Client: The target is an EfeO-type cupredoxin-like domain-containing protein from Kribbella: MATGVVVVGSTPASAHKAGHVSVKSSLKVRPPLLKRPRVRCHESGAIVVITLRNRSRTALHFEVRLSAGEYQEALPVMLLPRGTDSVEFHGVPDGSYLTEVLNDVGEYVADRRFRVSCNAAPAPADHRRTES

The starting nanobody is: QVQLQESGGGLVQAGGSLRLSCAASGSNSNILSMGWYRQAPGKQRELVAAIFRLGFKYYANSVKGRFTISRDNAANTVYLQMNSLKPEDTAVYYCNVIKAVNPNYRDEYWGQGTQVTVSS

The two are predicted to dock like this:
Amino acid sequence: MATGVVVVGSTPASAHKAGHVSVKSSLKVRPPLLKRPRVRCHESGAIVVITLRNRSRTALHFEVRLSAGEYQEALPVMLLPRGTDSVEFHGVPDGSYLTEVLNDVGEYVADRRFRVSCNAAPAPADHRRTES
Amino acid sequence: QVQLQESGGGLVQAGGSLRLSCAASGSNSNILSMGWYRQAPGKQRELVAAIFRLGFKYYANSVKGRFTISRDNAANTVYLQMNSLKPEDTAVYYCNVIKAVNPNYRDEYWGQGTQVTVSS
Repeated sequence: MATGVVVVGSTPASAHKAGHVSVKSSLKVRPPLLKRPRVRCHESGAIVVITLRNRSRTALHFEVRLSAGEYQEALPVMLLPRGTDSVEFHGVPDGSYLTEVLNDVGEYVADRRFRVSCNAAPAPADHRRTES
Repeated sequence: QVQLQESGGGLVQAGGSLRLSCAASGSNSNILSMGWYRQAPGKQRELVAAIFRLGFKYYANSVKGRFTISRDNAANTVYLQMNSLKPEDTAVYYCNVIKAVNPNYRDEYWGQGTQVTVSS
């Protein structure tokens, strides 16, 4: 009763412990932007780099699938809110590929077709070899 | 609706450790991710660590190797073990939970925040 100053709404550390009410917001999520695949050729097969941009305001997890005929591989990727990141598939043979993106609820949300043609062109002319 | 109960913040000397926890109650289905953001005075809120339904984990570059996120799926509780704390880790840490509503919408829940203060 004899308190001169009332500290209204202020409690020591109890805000850290009494968080039984959460702040809710509803976020519309958008499909990620699936950028054009990049292909780097190697003797043991191509490296295919698949880049996604998260157009949503929350961190999202995706699965990136790469397939052509019997070739089928998948890699996970997490994207920060509005962030960009990539996954790399290694040892990819030549062929016509489909890349597909599954979202965090198992739905396909993006796809793109492209070609790996690392062994289809003749080797560059013999710049480093024989001049007999 | 989801309620979040955070605990484990406080004052600690540089080099020390703290363990944050956040229990989600009220709904235990369709949680896609649980994690922690932090906000220091004068700075934007940043994602520190998250764990996703399939077990994937994210860490900000500034905390990799020092912080570990884990989840008790039965209790819908996420933990952040913070080791080797630095004064730069001083911030209010917010629990964050994302639920699926439908393919196009997510519900995002935030805790009230817990202060972590690291003195030099």

How does it sit?

Consultant: Its CDR3 and the following framework residue W110 run alongside target V23 to V29, pairing backbone to backbone. CDR2 aromatics cover target H61 and M78, while two binder arginines reach target D104. Numbering is sequential along each chain, not an antibody scheme. All structures and binding changes here are computed, not measured.

Client: The first trial is R53→F + Y109→Q. In CDR2, R53 hydrogen-bonds to the backbone of target D104; in CDR3, Y109 rests on target S22 and K24. Does this undermine what the parent sequence does well?

Consultant: No, it is predicted to keep pace, and the parent sequence stays. F53 has no lasting contact, Q109 retains only target K24, and binder V2 loses its hydrogen bond to target S22. Neither old side chain seems essential.

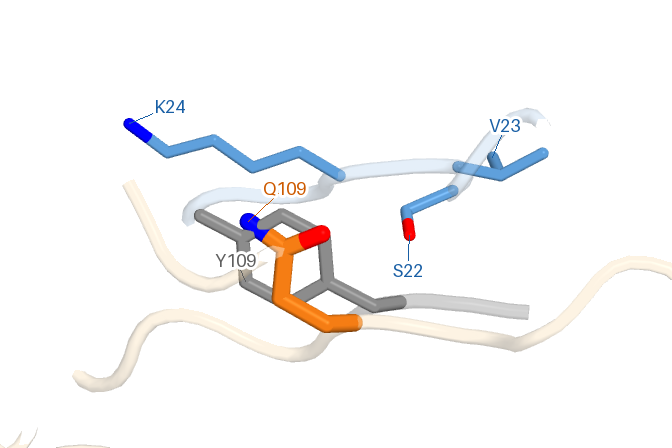
Y109→Q beside target S22, V23 and K24, with the old side chain gray, the new one orange and target residues blue. The close-ups each come from a single predicted structure, whose polar contacts are dashed; the text follows the consensus of the predictions, so the two can differ.

Client: Next is R53→K + R106→Q. R53 has that bond to target D104. R106, in CDR3, pairs backbones with target L27, touches V29 and forms a salt bridge with D104. What does this do to binding?

Consultant: It greatly strengthens predicted binding, and both edits carry forward. Q106 keeps target L27 and V29 but exchanges the salt bridge for a hydrogen bond to T58. K53 only grazes target D104 and V105. Binder F52, L54 and I98 gain contact with target L60, D104 and T58 respectively, while binder L32 loosens. A neutral amide may suit this partly hydrophobic spot better than arginine, though the two edits aren't separated.

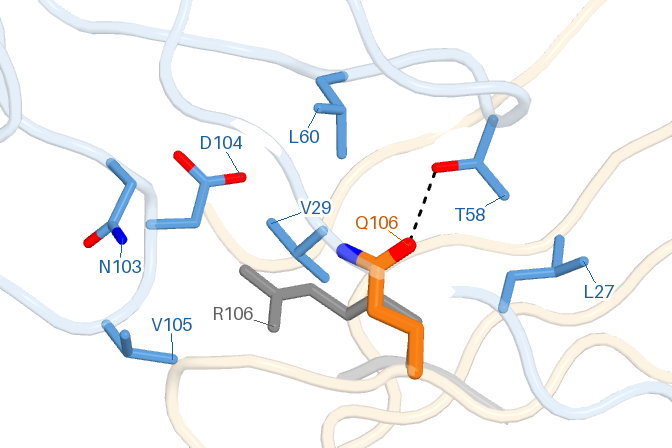
R106→Q among target L27, V29, T58 and D104.

Client: In Y105→L + Y109→M, the first CDR3 tyrosine lies against target L27 and K28, the second against K24. What's the effect?

Consultant: Neutral, by prediction, so neither is kept. L105 touches target S26 instead, and M109 keeps target K24. Binder D107 gains a hydrogen bond to target S26, perhaps offsetting lost framework contacts with target V21 and S22.

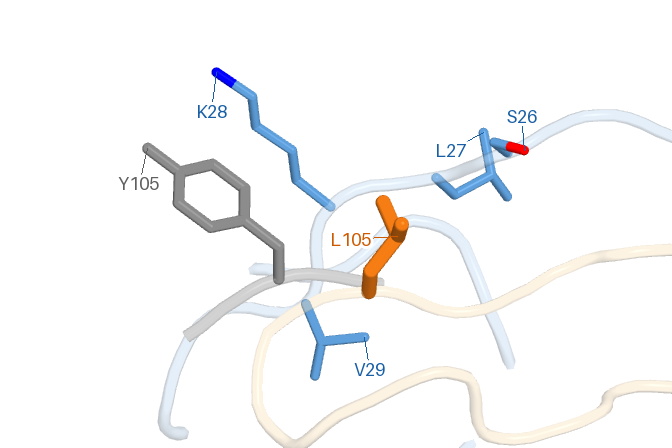
Y105→L near target S26, L27 and K28.

Client: Then comes L54→N + E108→H. L54, in CDR2, leans on target D104; E108, in CDR3, pairs backbones with target S25 and touches L27. Does this undermine the parent sequence?

Consultant: Yes, predicted binding falls sharply, and both are dropped. N54 merely brushes target H61. H108 keeps the old contacts and bonds to target T58, but binder Q106 and I98 lose that threonine, and binder F52 loses target L60. Histidine may displace better partners, or asparagine may lack leucine's packing surface.

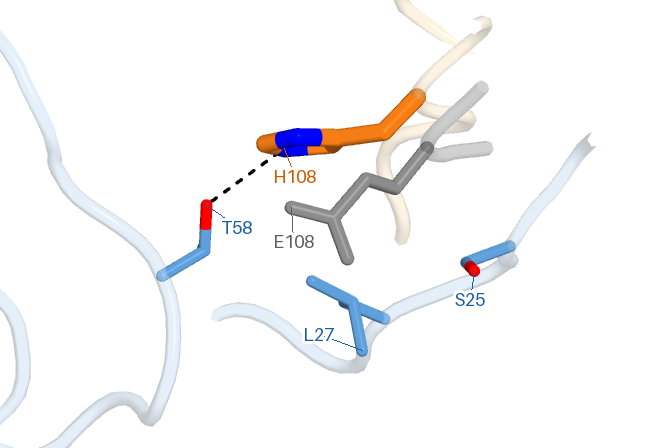
E108→H with target S25, L27 and T58.

Client: What does F52→I + Y109→I do to binding? F52, in CDR2, spans target A59, L60, H61 and M78, and Y109 touches target K24.

Consultant: It greatly weakens modelled binding, so the parent sequence stands. I52 reaches only target H61 and M78, I109 keeps target K24, and the pose shifts, rearranging framework contacts. Since position 109 tolerates other replacements, losing the broad ring at 52 is the likelier cause.

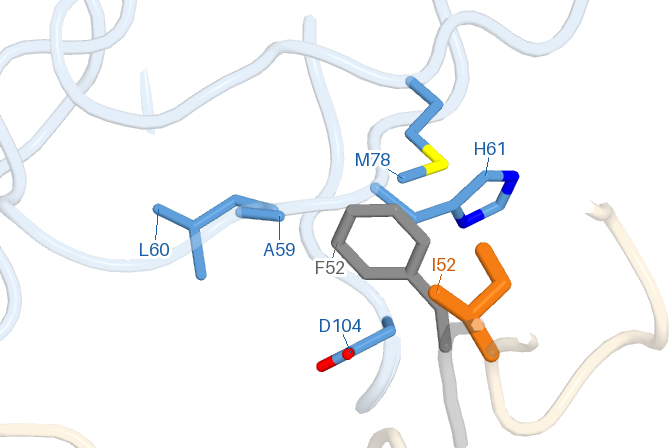
F52→I against target A59, L60, H61 and M78.

Client: Take Y58→W + Q106→W. Y58, in CDR2, covers target M78 and L80; Q106 meets target L27, V29 and T58. In a word?

Consultant: Negative, as predicted binding goes, and neither stays. W58 keeps the same partners. W106 adds target L60 but loses the T58 hydrogen bond, the pose moves, and binder Y105 leaves target L27. Extra bulk apparently doesn't replace a well-placed polar group.

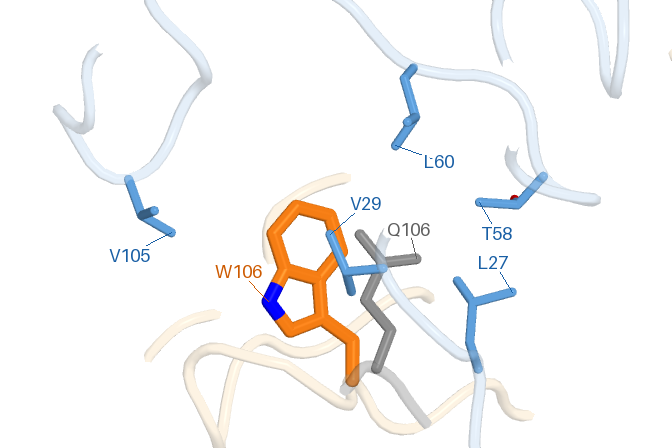
Q106→W among target L27, V29, T58 and L60.

Client: And L32→A + Q106→L? L32, in CDR1, skims target D104 and V105, and Q106 has its bond to target T58. Does the pair undermine anything?

Consultant: Yes, computed binding is far weaker, so both are discarded. A32 just skims target D104. L106 holds target L27 and V29, but its side chain cannot hydrogen-bond, and binder Y105 again leaves target L27. The missing bond is a plausible cause, though the smaller alanine may contribute.

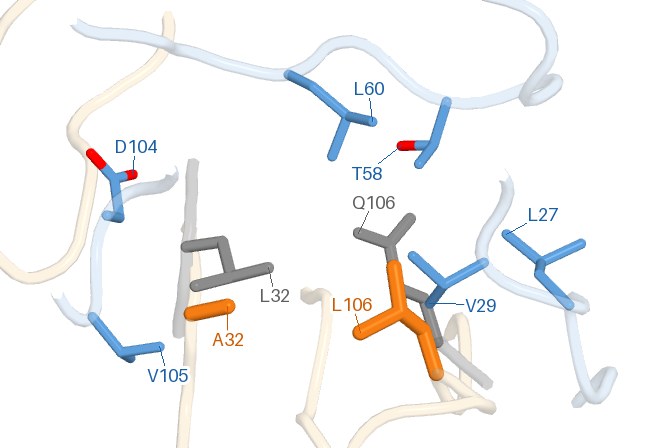
L32→A + Q106→L near target V29, T58, D104 and V105.

Client: A100→K + N102→S changes two CDR3 residues with no stable target contact. What does it do to binding?

Consultant: It strengthens predicted binding, and both join the parent sequence. K100 lies against target V105 and forms a salt bridge with E107, while binder K53 settles onto target V105. S102 stays unengaged. Lysine's long stem and positive tip plausibly suit a valine beside a glutamate, but its contribution isn't isolated.

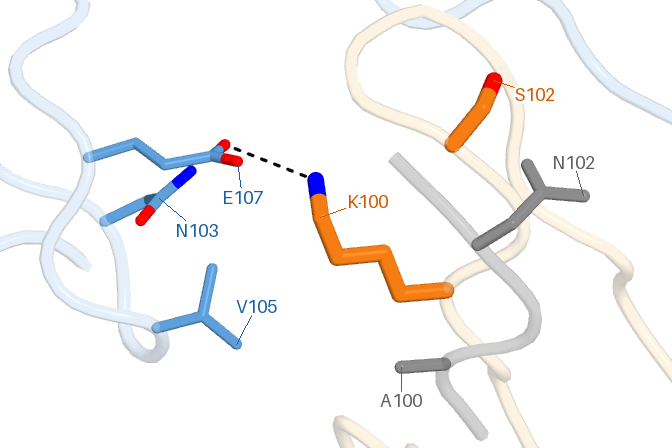
A100→K + N102→S near target N103, V105 and E107.

Client: N28→T + K99→L alters CDR1 and CDR3, where neither old residue holds the target. What's the effect?

Consultant: Neutral in the model, and neither is adopted. The replacements find no steady partner either, which probably explains it.

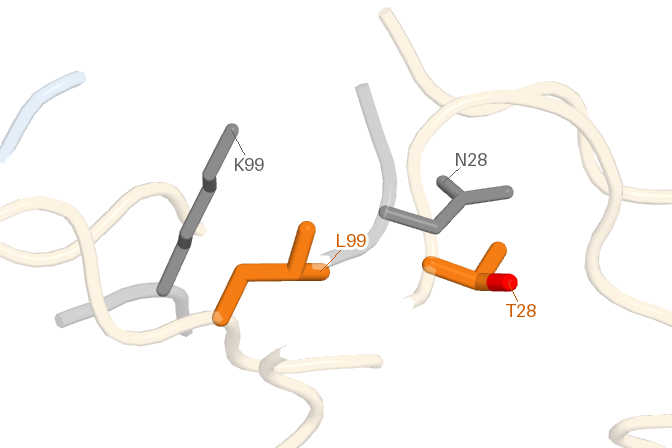
N28→T + K99→L, with no target residue close enough to draw.

Client: K57→I + K99→L replaces lysines in CDR2 and CDR3, both without lasting target contact. Does that undermine the parent sequence?

Consultant: No, predicted binding keeps pace, and the parent sequence is unchanged. Both new side chains remain off the interface, so those charges appear dispensable.

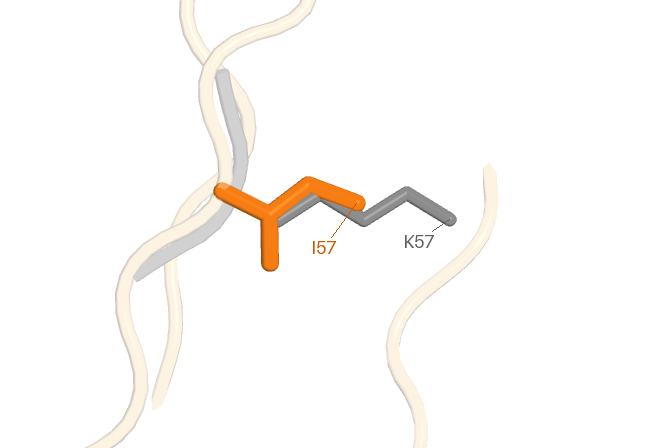
K57→I, with the old binder laid onto the new pose and no target residue close enough to draw.

Client: What does L54→S + F56→V do? In CDR2, L54 touches target D104, and F56 covers target H61 and M78.

Consultant: It weakens expected binding severely, and neither is retained. S54 hardly reaches target H61 or D104, V56 keeps target H61 but loses M78, and binder K53 slips off target V105. Shrinking both probably leaves this patch poorly filled.

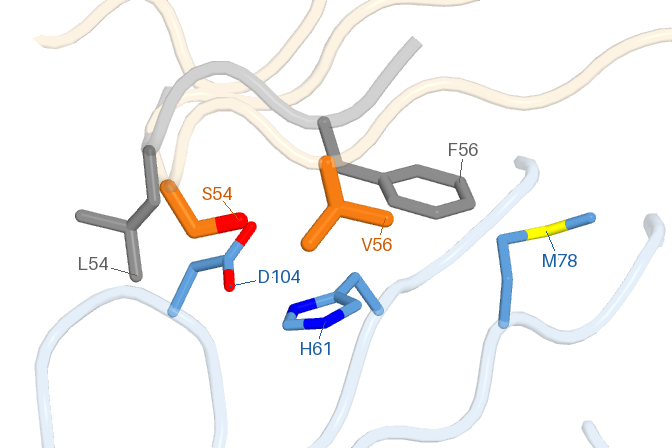
L54→S + F56→V beside target H61, M78 and D104.

Client: In K57→I + P103→G, K57 has no steady partner, and P103, in CDR3, grazes target E107. The effect?

Consultant: Neutral, by computation, so the parent sequence remains. Neither new residue engages. Binder D107 gains a bond to target S26 while binder K53 loses target V105. Proline's rigidity seems unnecessary here.

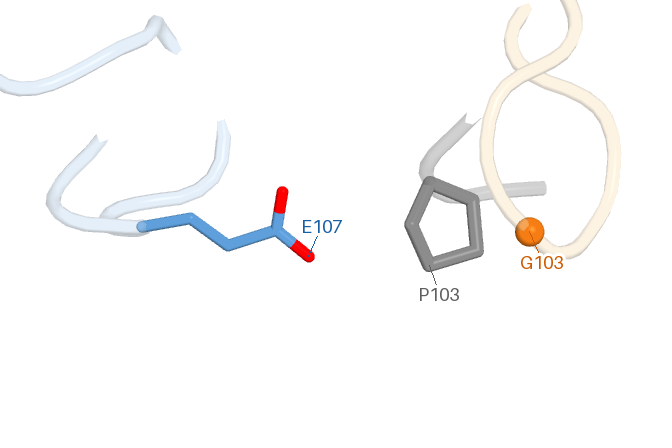
P103→G near target E107.

Client: Consider K53→R + N104→E. K53 rests on target D104 and V105; N104, in CDR3, pairs backbones with target V29. Does this undermine the fit?

Consultant: No, it keeps pace in the prediction, without being adopted. Those contacts all persist, as a backbone bond needs no particular side chain. Arginine's harmless return also suggests that Q106 accounts for the earlier large gain.

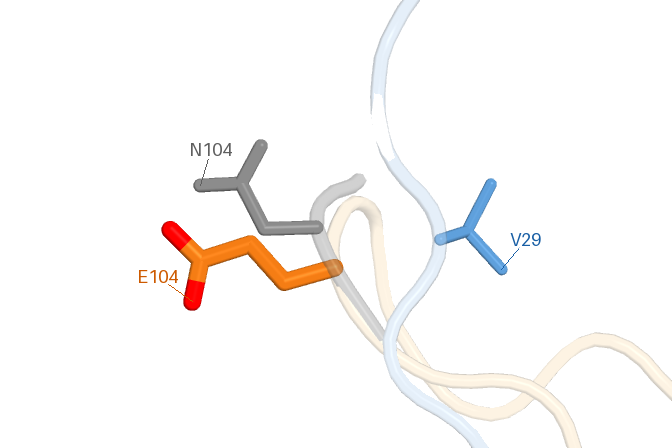
N104→E beside target V29.

Client: What about K53→I + L54→K? Both old residues touch target D104, and K53 also touches target V105. What happens to binding?

Consultant: Nothing notable; predicted binding holds steady, and neither carries forward. Both still contact target D104, though I53 misses target V105. Lysine's long carbon chain may stand in for leucine where the shorter, polar asparagine and serine cannot.

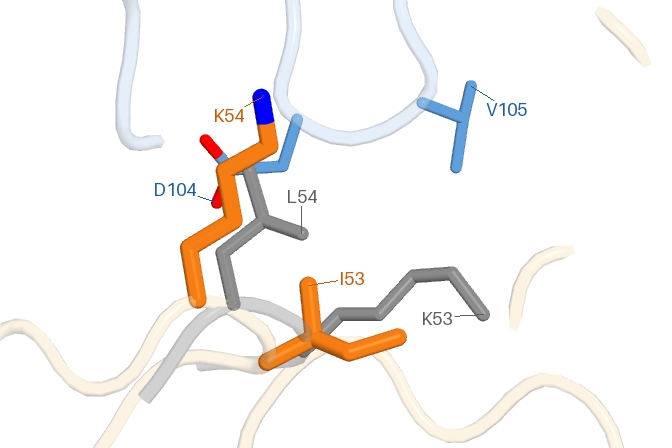
K53→I + L54→K against target D104 and V105.

Client: In Q106→N + D107→N, Q106 meets target L27, V29 and T58, and its CDR3 neighbor D107 forms a salt bridge with target K24. In a word?

Consultant: Negative, the model predicts, so both are set aside. N106, one carbon shorter, keeps only the backbone bond to target L27. N107 touches target K24 without the salt bridge, and binder Q5 stops resting against target H20. Lost reach, lost charge or both could be responsible.

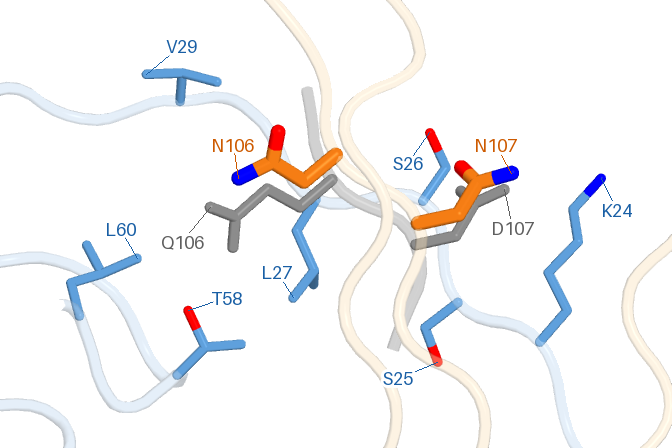
Q106→N + D107→N near target K24, L27, V29 and T58.

Client: Which design is best overall?

Consultant: The one with R53→K + A100→K + N102→S + R106→Q, predicted to bind far better than the start, with a confidently modelled interface: QVQLQESGGGLVQAGGSLRLSCAASGSNSNILSMGWYRQAPGKQRELVAAIFKLGFKYYANSVKGRFTISRDNAANTVYLQMNSLKPEDTAVYYCNVIKKVSPNYQDEYWGQGTQVTVSS

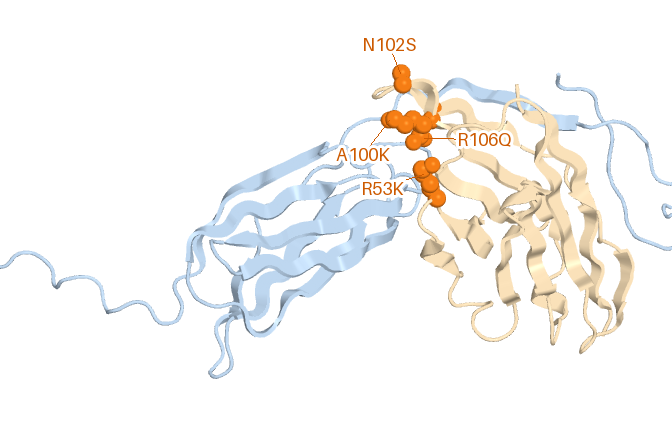
The final complex, with the target pale blue, the binder pale orange and side chains that differ from the start as orange spheres.

Client: So what does this target want from a binder?

Consultant: The predictions favor backbone pairing from binder positions 104, 106, 108 and 110 to target V29, L27, S25 and V23. Along that strand, they favor glutamine at 106 to reach target T58, and probably an acid at 107 facing target K24. In CDR2 they favor aromatics at 52, 56 and 58 over the target patch around H61, M78 and L80, plus a side chain with ample carbon at 54. Lysine at 100 appears to suit target V105 and E107.

They disfavor shrinking that CDR2 surface, making 106 shorter, bulkier or nonpolar, and perhaps competing for target T58 from 108. Binder positions 28, 53, 57, 99, 103 and 109 look tolerant. Because the edits come in pairs, each single-position preference remains an inference.